Target, the copper chaperone PCu(A)C from Nocardiopsis: MSVEARNARWGWEKVGATAYVYMELRNTGGRTLSLVSASSPDFTFANLVTTTDEEGERVKAGLDGITVREETVLRPGDRRVQLDAPTRPLAADEAVELVLSMSDGTRLAITAEGETAPS

Starting design, a 65-residue minibinder: MSVLDMTEEEYAEYIAEIIEEQRKYSERAANSGGRNHYSEEEEEELFKELIERYREWKEERERQQ

Structure prediction before any mutation:
Amino acid sequence: MSVEARNARWGWEKVGATAYVYMELRNTGGRTLSLVSASSPDFTFANLVTTTDEEGERVKAGLDGITVREETVLRPGDRRVQLDAPTRPLAADEAVELVLSMSDGTRLAITAEGETAPS
Amino acid sequence: MSVLDMTEEEYAEYIAEIIEEQRKYSERAANSGGRNHYSEEEEEELFKELIERYREWKEERERQQ
Repeated sequence: MSVEARNARWGWEKVGATAYVYMELRNTGGRTLSLVSASSPDFTFANLVTTTDEEGERVKAGLDGITVREETVLRPGDRRVQLDAPTRPLAADEAVELVLSMSDGTRLAITAEGETAPS
Repeated sequence: MSVLDMTEEEYAEYIAEIIEEQRKYSERAANSGGRNHYSEEEEEELFKELIERYREWKEERERQQ
């Protein structure tokens, strides 16, 4: 696998309902790849989103893909995974399972650790 | 705090909001070949399914008290 994820963490945006996932992605294979979708058995919806400044306003927008370079970071206020509608009650300190789908058809299974509030 | 602390009305409003966001994201995905969109009929069925799952979930929690 030429793409790896490190330091995956998640936290609530809307407590009990909407979560964001952050991580570090690395592409060591020398081929251009994009993260094109995500899924989780712990949530009903998963989307790639970003927040940009447009004319002085923060604007959240959906992404149809994220190019994964040697170091590509998904971080607060930037590109990240949005998860909605848990399939089970989740506490903030539980782990969340994710599957990332890449443009070449490969899939990367990861576990995101919960963030402890207030951190 | 769990999602079960929401009322059914609050949960329904949240789901409706998320389905609307999905519609917006699907428009972008369709332009790029993505697969994350639903027809109006599919959205209605998904909404009903999520509400029913939420009800079953609350009933299960109550049985365990």

The site ran across the target's strands and adjoining loops. The binder's first helix lay along a surface that included target Asp84, Phe45, Asn47 and Lys60, while its second helix reached from target Phe45 to the loop spanning Pro86 to Pro89. All structures and outcomes here were computed predictions, untested by experiment. Each variant was made from, and compared with, the best design so far, called the incumbent.

The first variant was Ser2Tyr + Tyr14Trp + Ser32Tyr. In the binder's loops, Ser2 had grazed target Pro89 and Ser32 had no steady partner. Tyr14, on the first helix, had packed against target Lys14, Ala17, Asp84 and Ala85, hydrogen bonding to Thr18, Asp84 and the backbone of both alanines. In short, binding was likely worse. No reliable pose emerged. Tryptophan may have been unable to replace the tyrosine hydroxyl's bonds, though that substitution was not isolated.

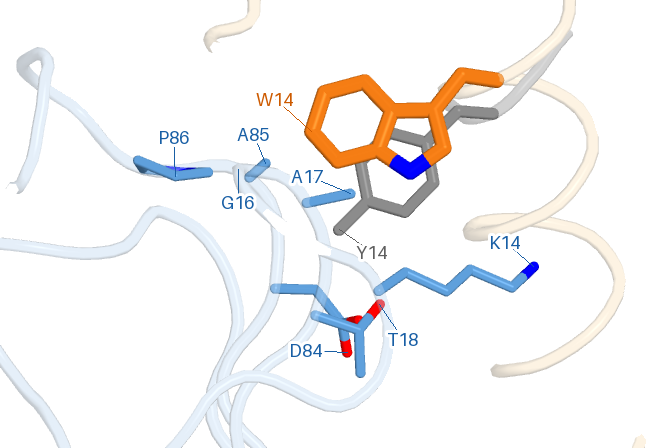
Tyr14Trp, with the old side chain in gray, the new in orange, and target residues including Ala17, Thr18, Asp84 and Ala85 in blue. In every panel, a dashed line is a polar contact in that particular model; the text counts only contacts that most of the models share.

Leu4Ala shortened a residue in the binder's N-terminal loop that had rested on target Pro89. The result was predicted to bind more loosely than the incumbent. It could not be placed with confidence, perhaps because a methyl group was too short to cover the proline ring.

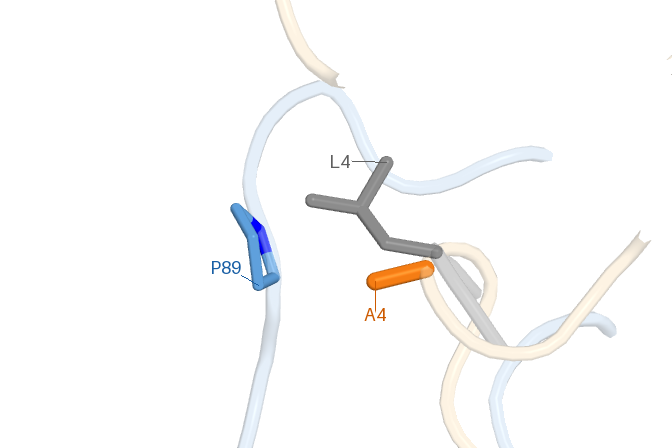
Leu4Ala, overlaid on the incumbent's pose, beside target Pro89.

Ile15Lys put a charge on the first helix, where isoleucine had only brushed target Ala85. The predicted outcome was a large loss of affinity. The pose became uncertain, which so faint a contact did not explain; the isoleucine may have supported the binder's own hydrophobic packing.

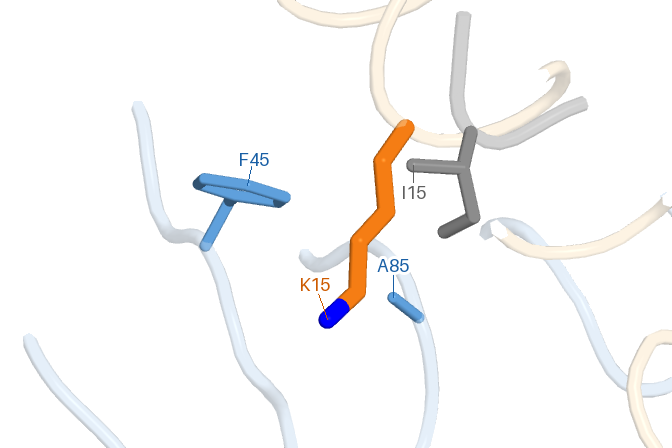
Ile15Lys near target Phe45 and Ala85.

Tyr25Glu + Ser32Arg + Arg53Met altered both helices and the loop between them. Tyr25 had lain against target Asn47, Val49 and Gly62, Ser32 had no regular contact, and Arg53 had hydrogen bonded to target Thr44. Contact with the target was expected to weaken. No dependable pose was found. Trading an aromatic face for a carboxylate was one plausible cause among the three changes.

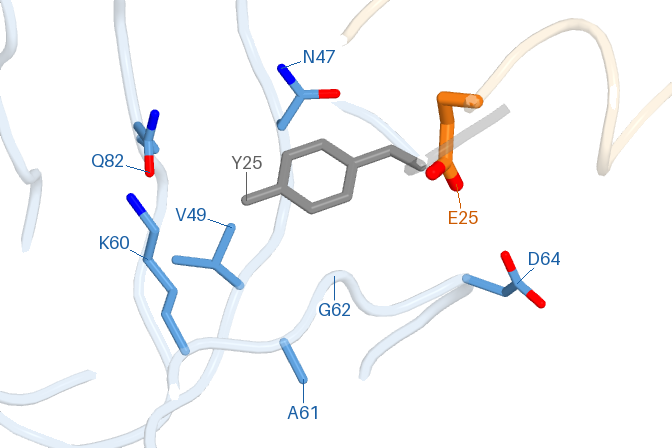
Tyr25Glu with target residues including Asn47, Val49, Lys60 and Gly62.

In Met1Leu + Arg28Phe + Arg53Tyr, Met1 had touched target Val15, Arg28 had skimmed target Gly62 and Asp64, and Arg53 had bonded to target Thr44. Binding was likely poorer. The bound arrangement was unresolved. Aromatic rings may have suited these polar surroundings less well than arginines, but the effects could not be separated.

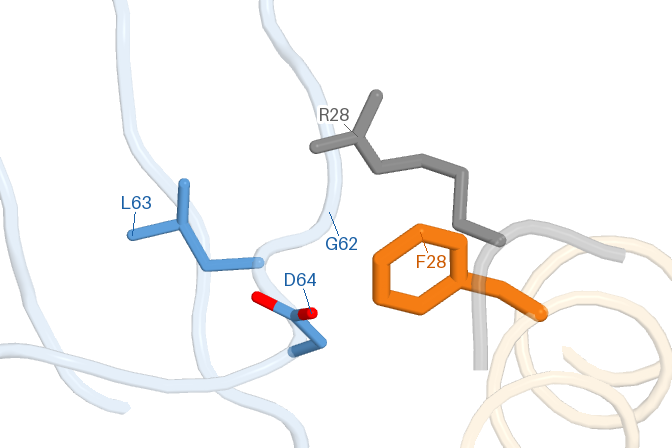
Arg28Phe beside target Gly62, Leu63 and Asp64.

Leu4Lys + Tyr11Phe + Leu50Lys came next. Leu4 had covered target Pro89, Tyr11 had grazed target Ala85, and Leu50, on the second helix, had pressed against target Thr44 and Phe45. This variant was modelled as a far looser binder than the incumbent. It had no trustworthy pose, possibly because two nonpolar contacts now required burying charged side chains.

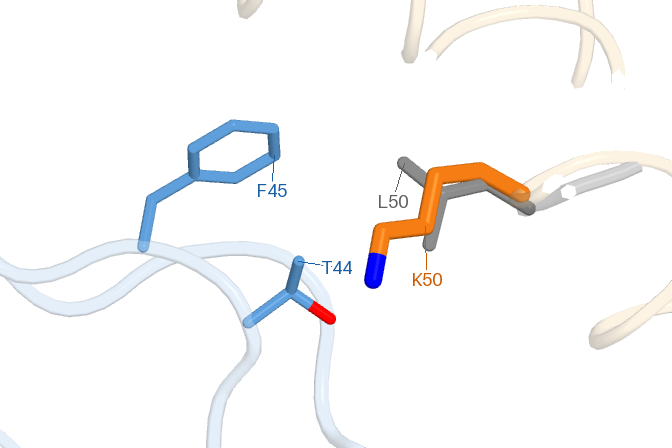
Leu50Lys, overlaid on the incumbent's pose, with target Thr44 and Phe45.

Ile18Met + Ile19Glu + Trp57Phe involved both helices. Ile18 had sat against target Phe45 and Asp84, Ile19 had just reached that phenylalanine, and Trp57 had spanned target Pro86 through Pro89. The prediction was a steep loss of affinity. No placement was convincing. A charge near the hydrophobic contacts or a smaller ring on the loop could have contributed, as could the methionine.

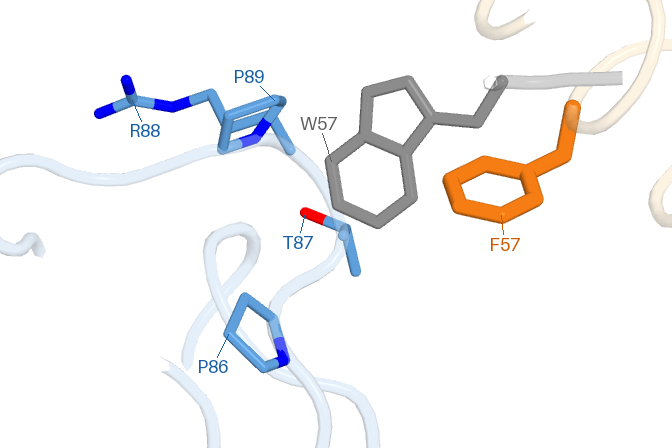
Trp57Phe, overlaid on the incumbent's pose, with target Pro86, Thr87, Arg88 and Pro89.

Glu21Ile replaced a first-helix glutamate that had formed a salt bridge with target Lys60 and a hydrogen bond with target Gln82, while lying near the like charge of target Asp84. Binding was expected to weaken greatly. The pose was no longer well defined, suggesting that the two polar interactions had outweighed any repulsion.

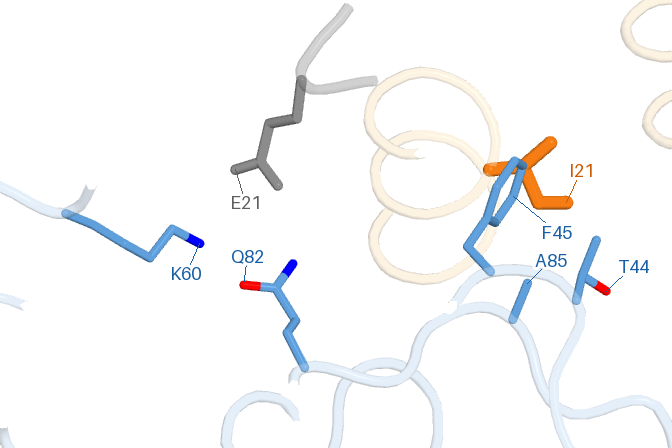
Glu21Ile, overlaid on the incumbent's pose, with target residues including Lys60 and Gln82.

Met1Trp + Arg28Ile + Trp57Asn changed the residues that had, respectively, met target Val15, brushed target Gly62 and Asp64, and covered the target's Pro86 to Pro89 loop. Put briefly, binding was likely worse. No reliable complex resulted. Asparagine probably could not supply tryptophan's broad surface, although the other substitutions may have shared the blame.

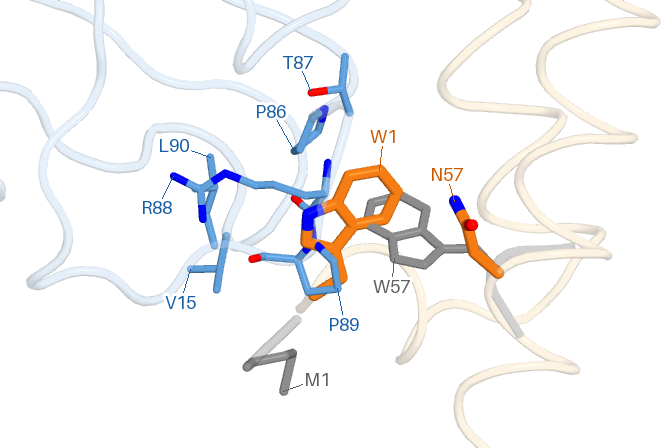
Met1Trp and Trp57Asn, overlaid on the incumbent's pose, with target Val15 and Pro86 through Leu90.

Gln22Ser shortened a first-helix residue that had contacted target Phe45 and hydrogen bonded to target Asn47. It was predicted to bind about as tightly as the incumbent, and was not kept. Serine preserved both interactions, which probably explained the tolerance. Other contacts shifted both ways: binder Ile19 settled against target Phe45, for example, while binder Glu21 lost its bond to target Gln82.

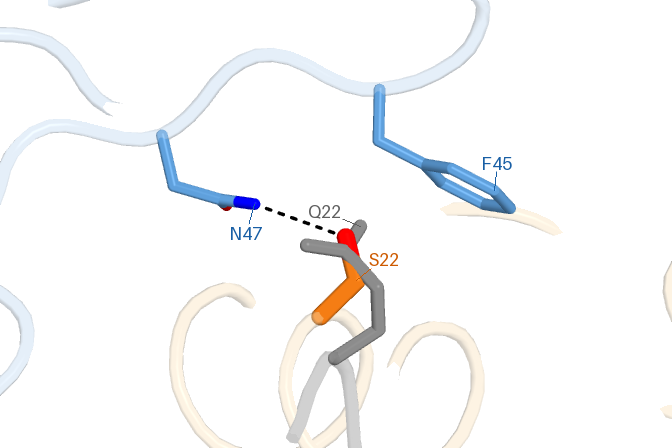
Gln22Ser with target Phe45 and Asn47.

Ile18Asn + Ile19Tyr + Tyr25His fell entirely on the first helix. Ile18 had contacted target Phe45 and Asp84, Ile19 had grazed target Phe45, and Tyr25 had covered target Asn47, Val49 and Gly62. The computed outcome was a loss of affinity. With no secure pose to inspect, a polar amide against the phenylalanine ring was only one candidate explanation.

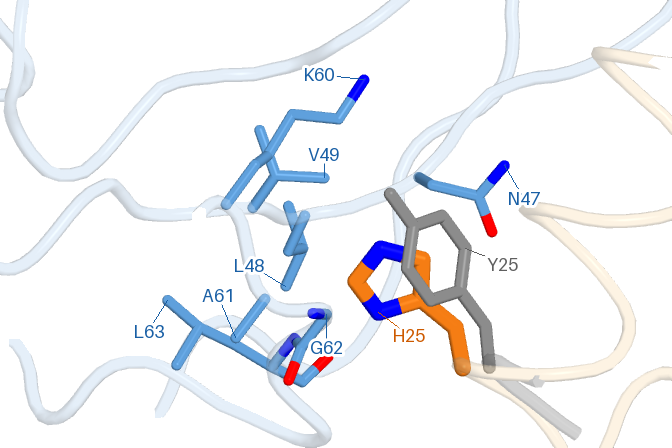
Tyr25His, overlaid on the incumbent's pose, with target residues including Asn47, Val49 and Gly62.

Ile18Val trimmed one carbon from the side chain lying against target Phe45 and Asp84. Binding was expected to strengthen, and this variant became the incumbent. Valine kept both partners, while binder Trp57 lost its contact with target Pro86. The smaller branched residue may have fitted more comfortably, though the contacts did not explain the gain.

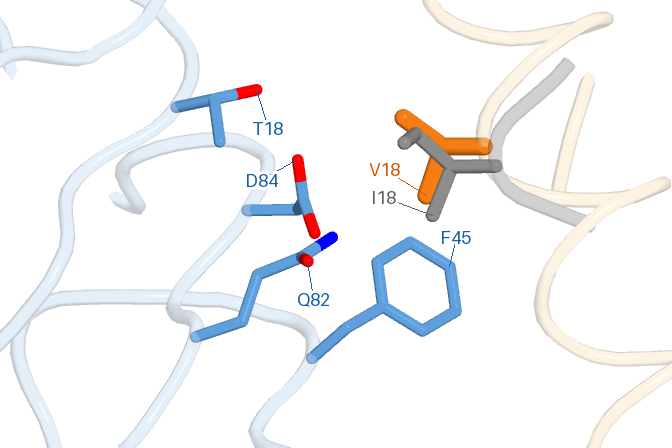
Ile18Val with target Thr18, Phe45, Gln82 and Asp84.

Ser2Thr added a methyl group in the N-terminal loop, where serine had lightly touched target Gly16, Pro89 and Leu90. In short, binding was likely much better, and Thr2 was carried forward with Val18. Threonine packed against target Pro89 and Leu90. Binder Val3 gained target Pro86 and Pro89, and binder Met6 gained target Lys14, although binder Tyr14 no longer packed against target Ala85. The added branch seemed to seat the whole terminal segment on a largely nonpolar patch.

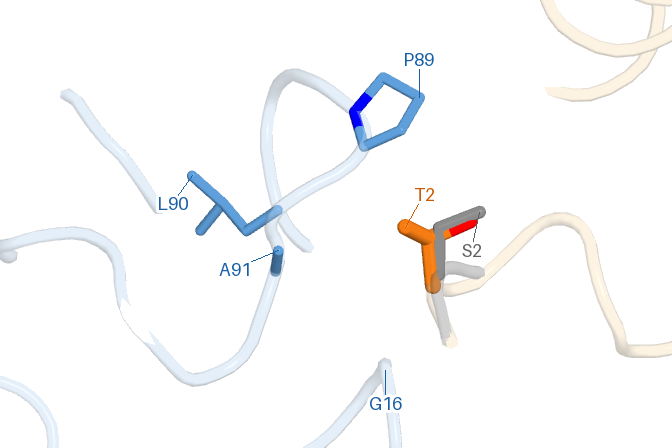
Ser2Thr with target Gly16, Pro89, Leu90 and Ala91.

Tyr25Leu exchanged the ring that had covered target Asn47, Val49 and Gly62 for an aliphatic side chain. The result was predicted to be a much looser binder than the incumbent. Leucine reached only target Asn47; binder Val3 also left both target prolines, and binder Tyr14 lost its packing against target Asp84. Hydrophobicity alone apparently could not replace tyrosine's reach and flat face.

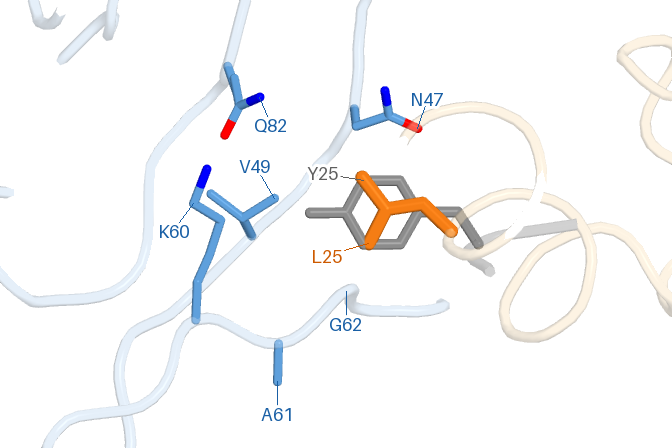
Tyr25Leu with target residues including Asn47, Val49 and Gly62.

Ile19His altered a first-helix residue in marginal contact with target Phe45. The predicted outcome was a large drop in affinity. No confident placement remained. That slight contact did not account for the drop, but a polar ring might have disturbed packing between the binder's helices.

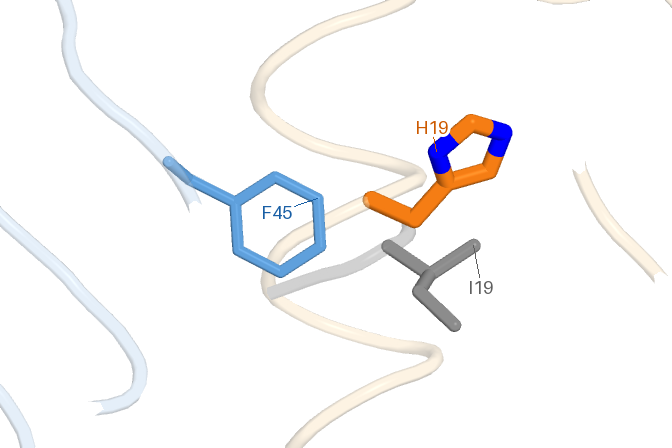
Ile19His beside target Phe45.

Arg53Tyr was tried alone, at a second-helix position that by then only brushed target Thr87. Binding was expected to weaken sharply. Tyrosine found no steady partner and other contacts were unchanged, leaving the size of the effect unexplained. Arginine's charge or flexibility may have mattered.

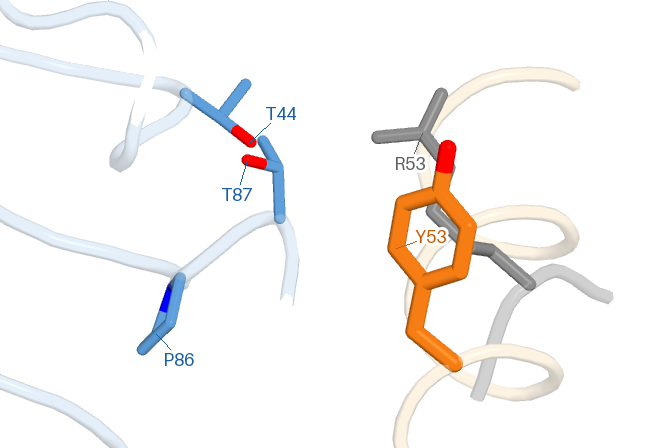
Arg53Tyr near target Thr44, Pro86 and Thr87.

Leu46Phe enlarged a second-helix residue that had leaned on target Phe45. Binding was likely far worse. The new ring touched target Thr44 as well as Phe45, and binder Tyr14 regained target Ala85, but binder Thr2 lost target Leu90 and binder Val3 lost both target prolines. Extra bulk may have tilted the binder, gaining local contact at the expense of the N-terminal loop.

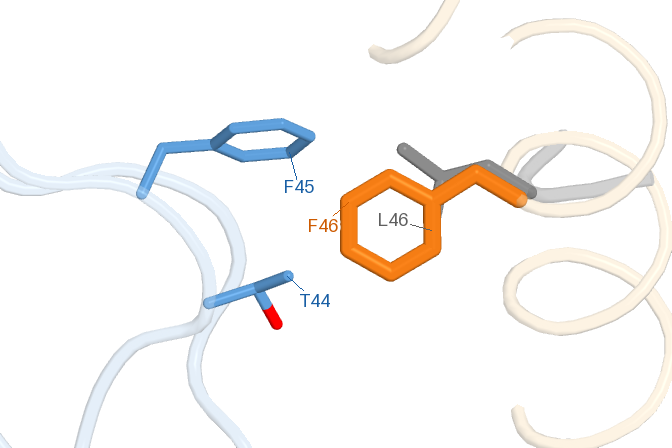
Leu46Phe with target Thr44 and Phe45.

In Met1Gln + Ile15Leu + Ser26Asn, Met1 had only skimmed target Trp12, Val15, Leu90 and Ala91, Ile15 had grazed target Ala85, and Ser26 had no steady partner. The variant was predicted to bind more tightly than the incumbent, and replaced it. Gln1 rested on target Val15, while Leu15 and Asn26 engaged the target no more than their predecessors. Binder Arg28 gained a hydrogen bond to the backbone of target Gly62, and binder Leu50 gained target Thr44. A small resettling of the helices was plausible, but no single substitution could be credited.

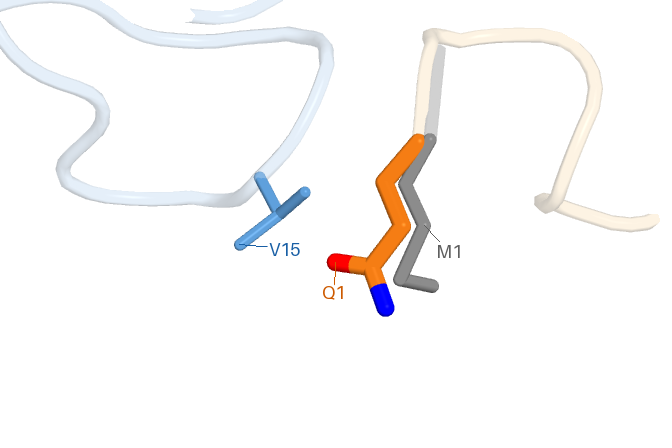
Met1Gln beside target Val15.

Leu50Val shortened the second-helix side chain lying on target Thr44 and Phe45. The predicted outcome was a loss of affinity, so the incumbent stayed. Valine merely grazed target Thr44 and Ala85. Binder Val3 and Tyr25 picked up contacts, but binder Leu4 lost target Pro89, binder Tyr14 lost target Lys14, and binder Arg28 lost its backbone hydrogen bond. Leucine's length was probably needed to reach the phenylalanine.

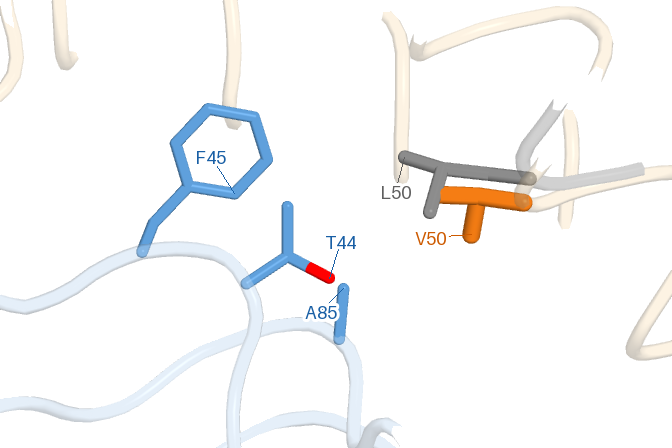
Leu50Val with target Thr44, Phe45 and Ala85.

The best design overall carried Met1Gln + Ser2Thr + Ile15Leu + Ile18Val + Ser26Asn. It had a confidently modelled interface and was predicted to bind far better than the start.

Final design: QTVLDMTEEEYAEYLAEVIEEQRKYNERAANSGGRNHYSEEEEEELFKELIERYREWKEERERQQ

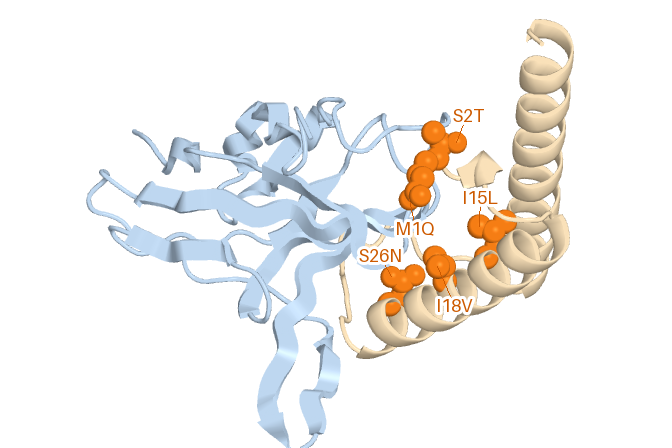
The final complex, with the target in pale blue, the binder in pale orange, and side chains that differ from the start as orange spheres.

The predictions favored surrounding target Phe45 with aliphatic side chains of particular sizes: valine at binder position 18 and leucines at 46 and 50. Beside that patch, they favored Glu21 for target Lys60 and Gln82, and a hydrogen-bonding glutamine or serine at position 22 for target Asn47. Binder Arg28 ended up paired with target Gly62 and Asp64. Three binder aromatics supplied broad contacts: Tyr25 over target Asn47, Val49 and Gly62, Tyr14 bonded around target Thr18 and Asp84, and Trp57 along target Thr87 to Pro89. Of those three, only Tyr25 was varied alone.

The largest predicted gain came from seating the binder's N-terminal loop around target Pro89, with threonine at position 2 followed by nonpolar Val3 and Leu4. The predictions argued against shortening binder Leu4 or Leu50, enlarging Leu46, removing the ring of Tyr25 or making Glu21 nonpolar. They also disfavored lysine at binder position 15, histidine at 19 and tyrosine at 53, even though the residues these replaced had scarcely touched the target.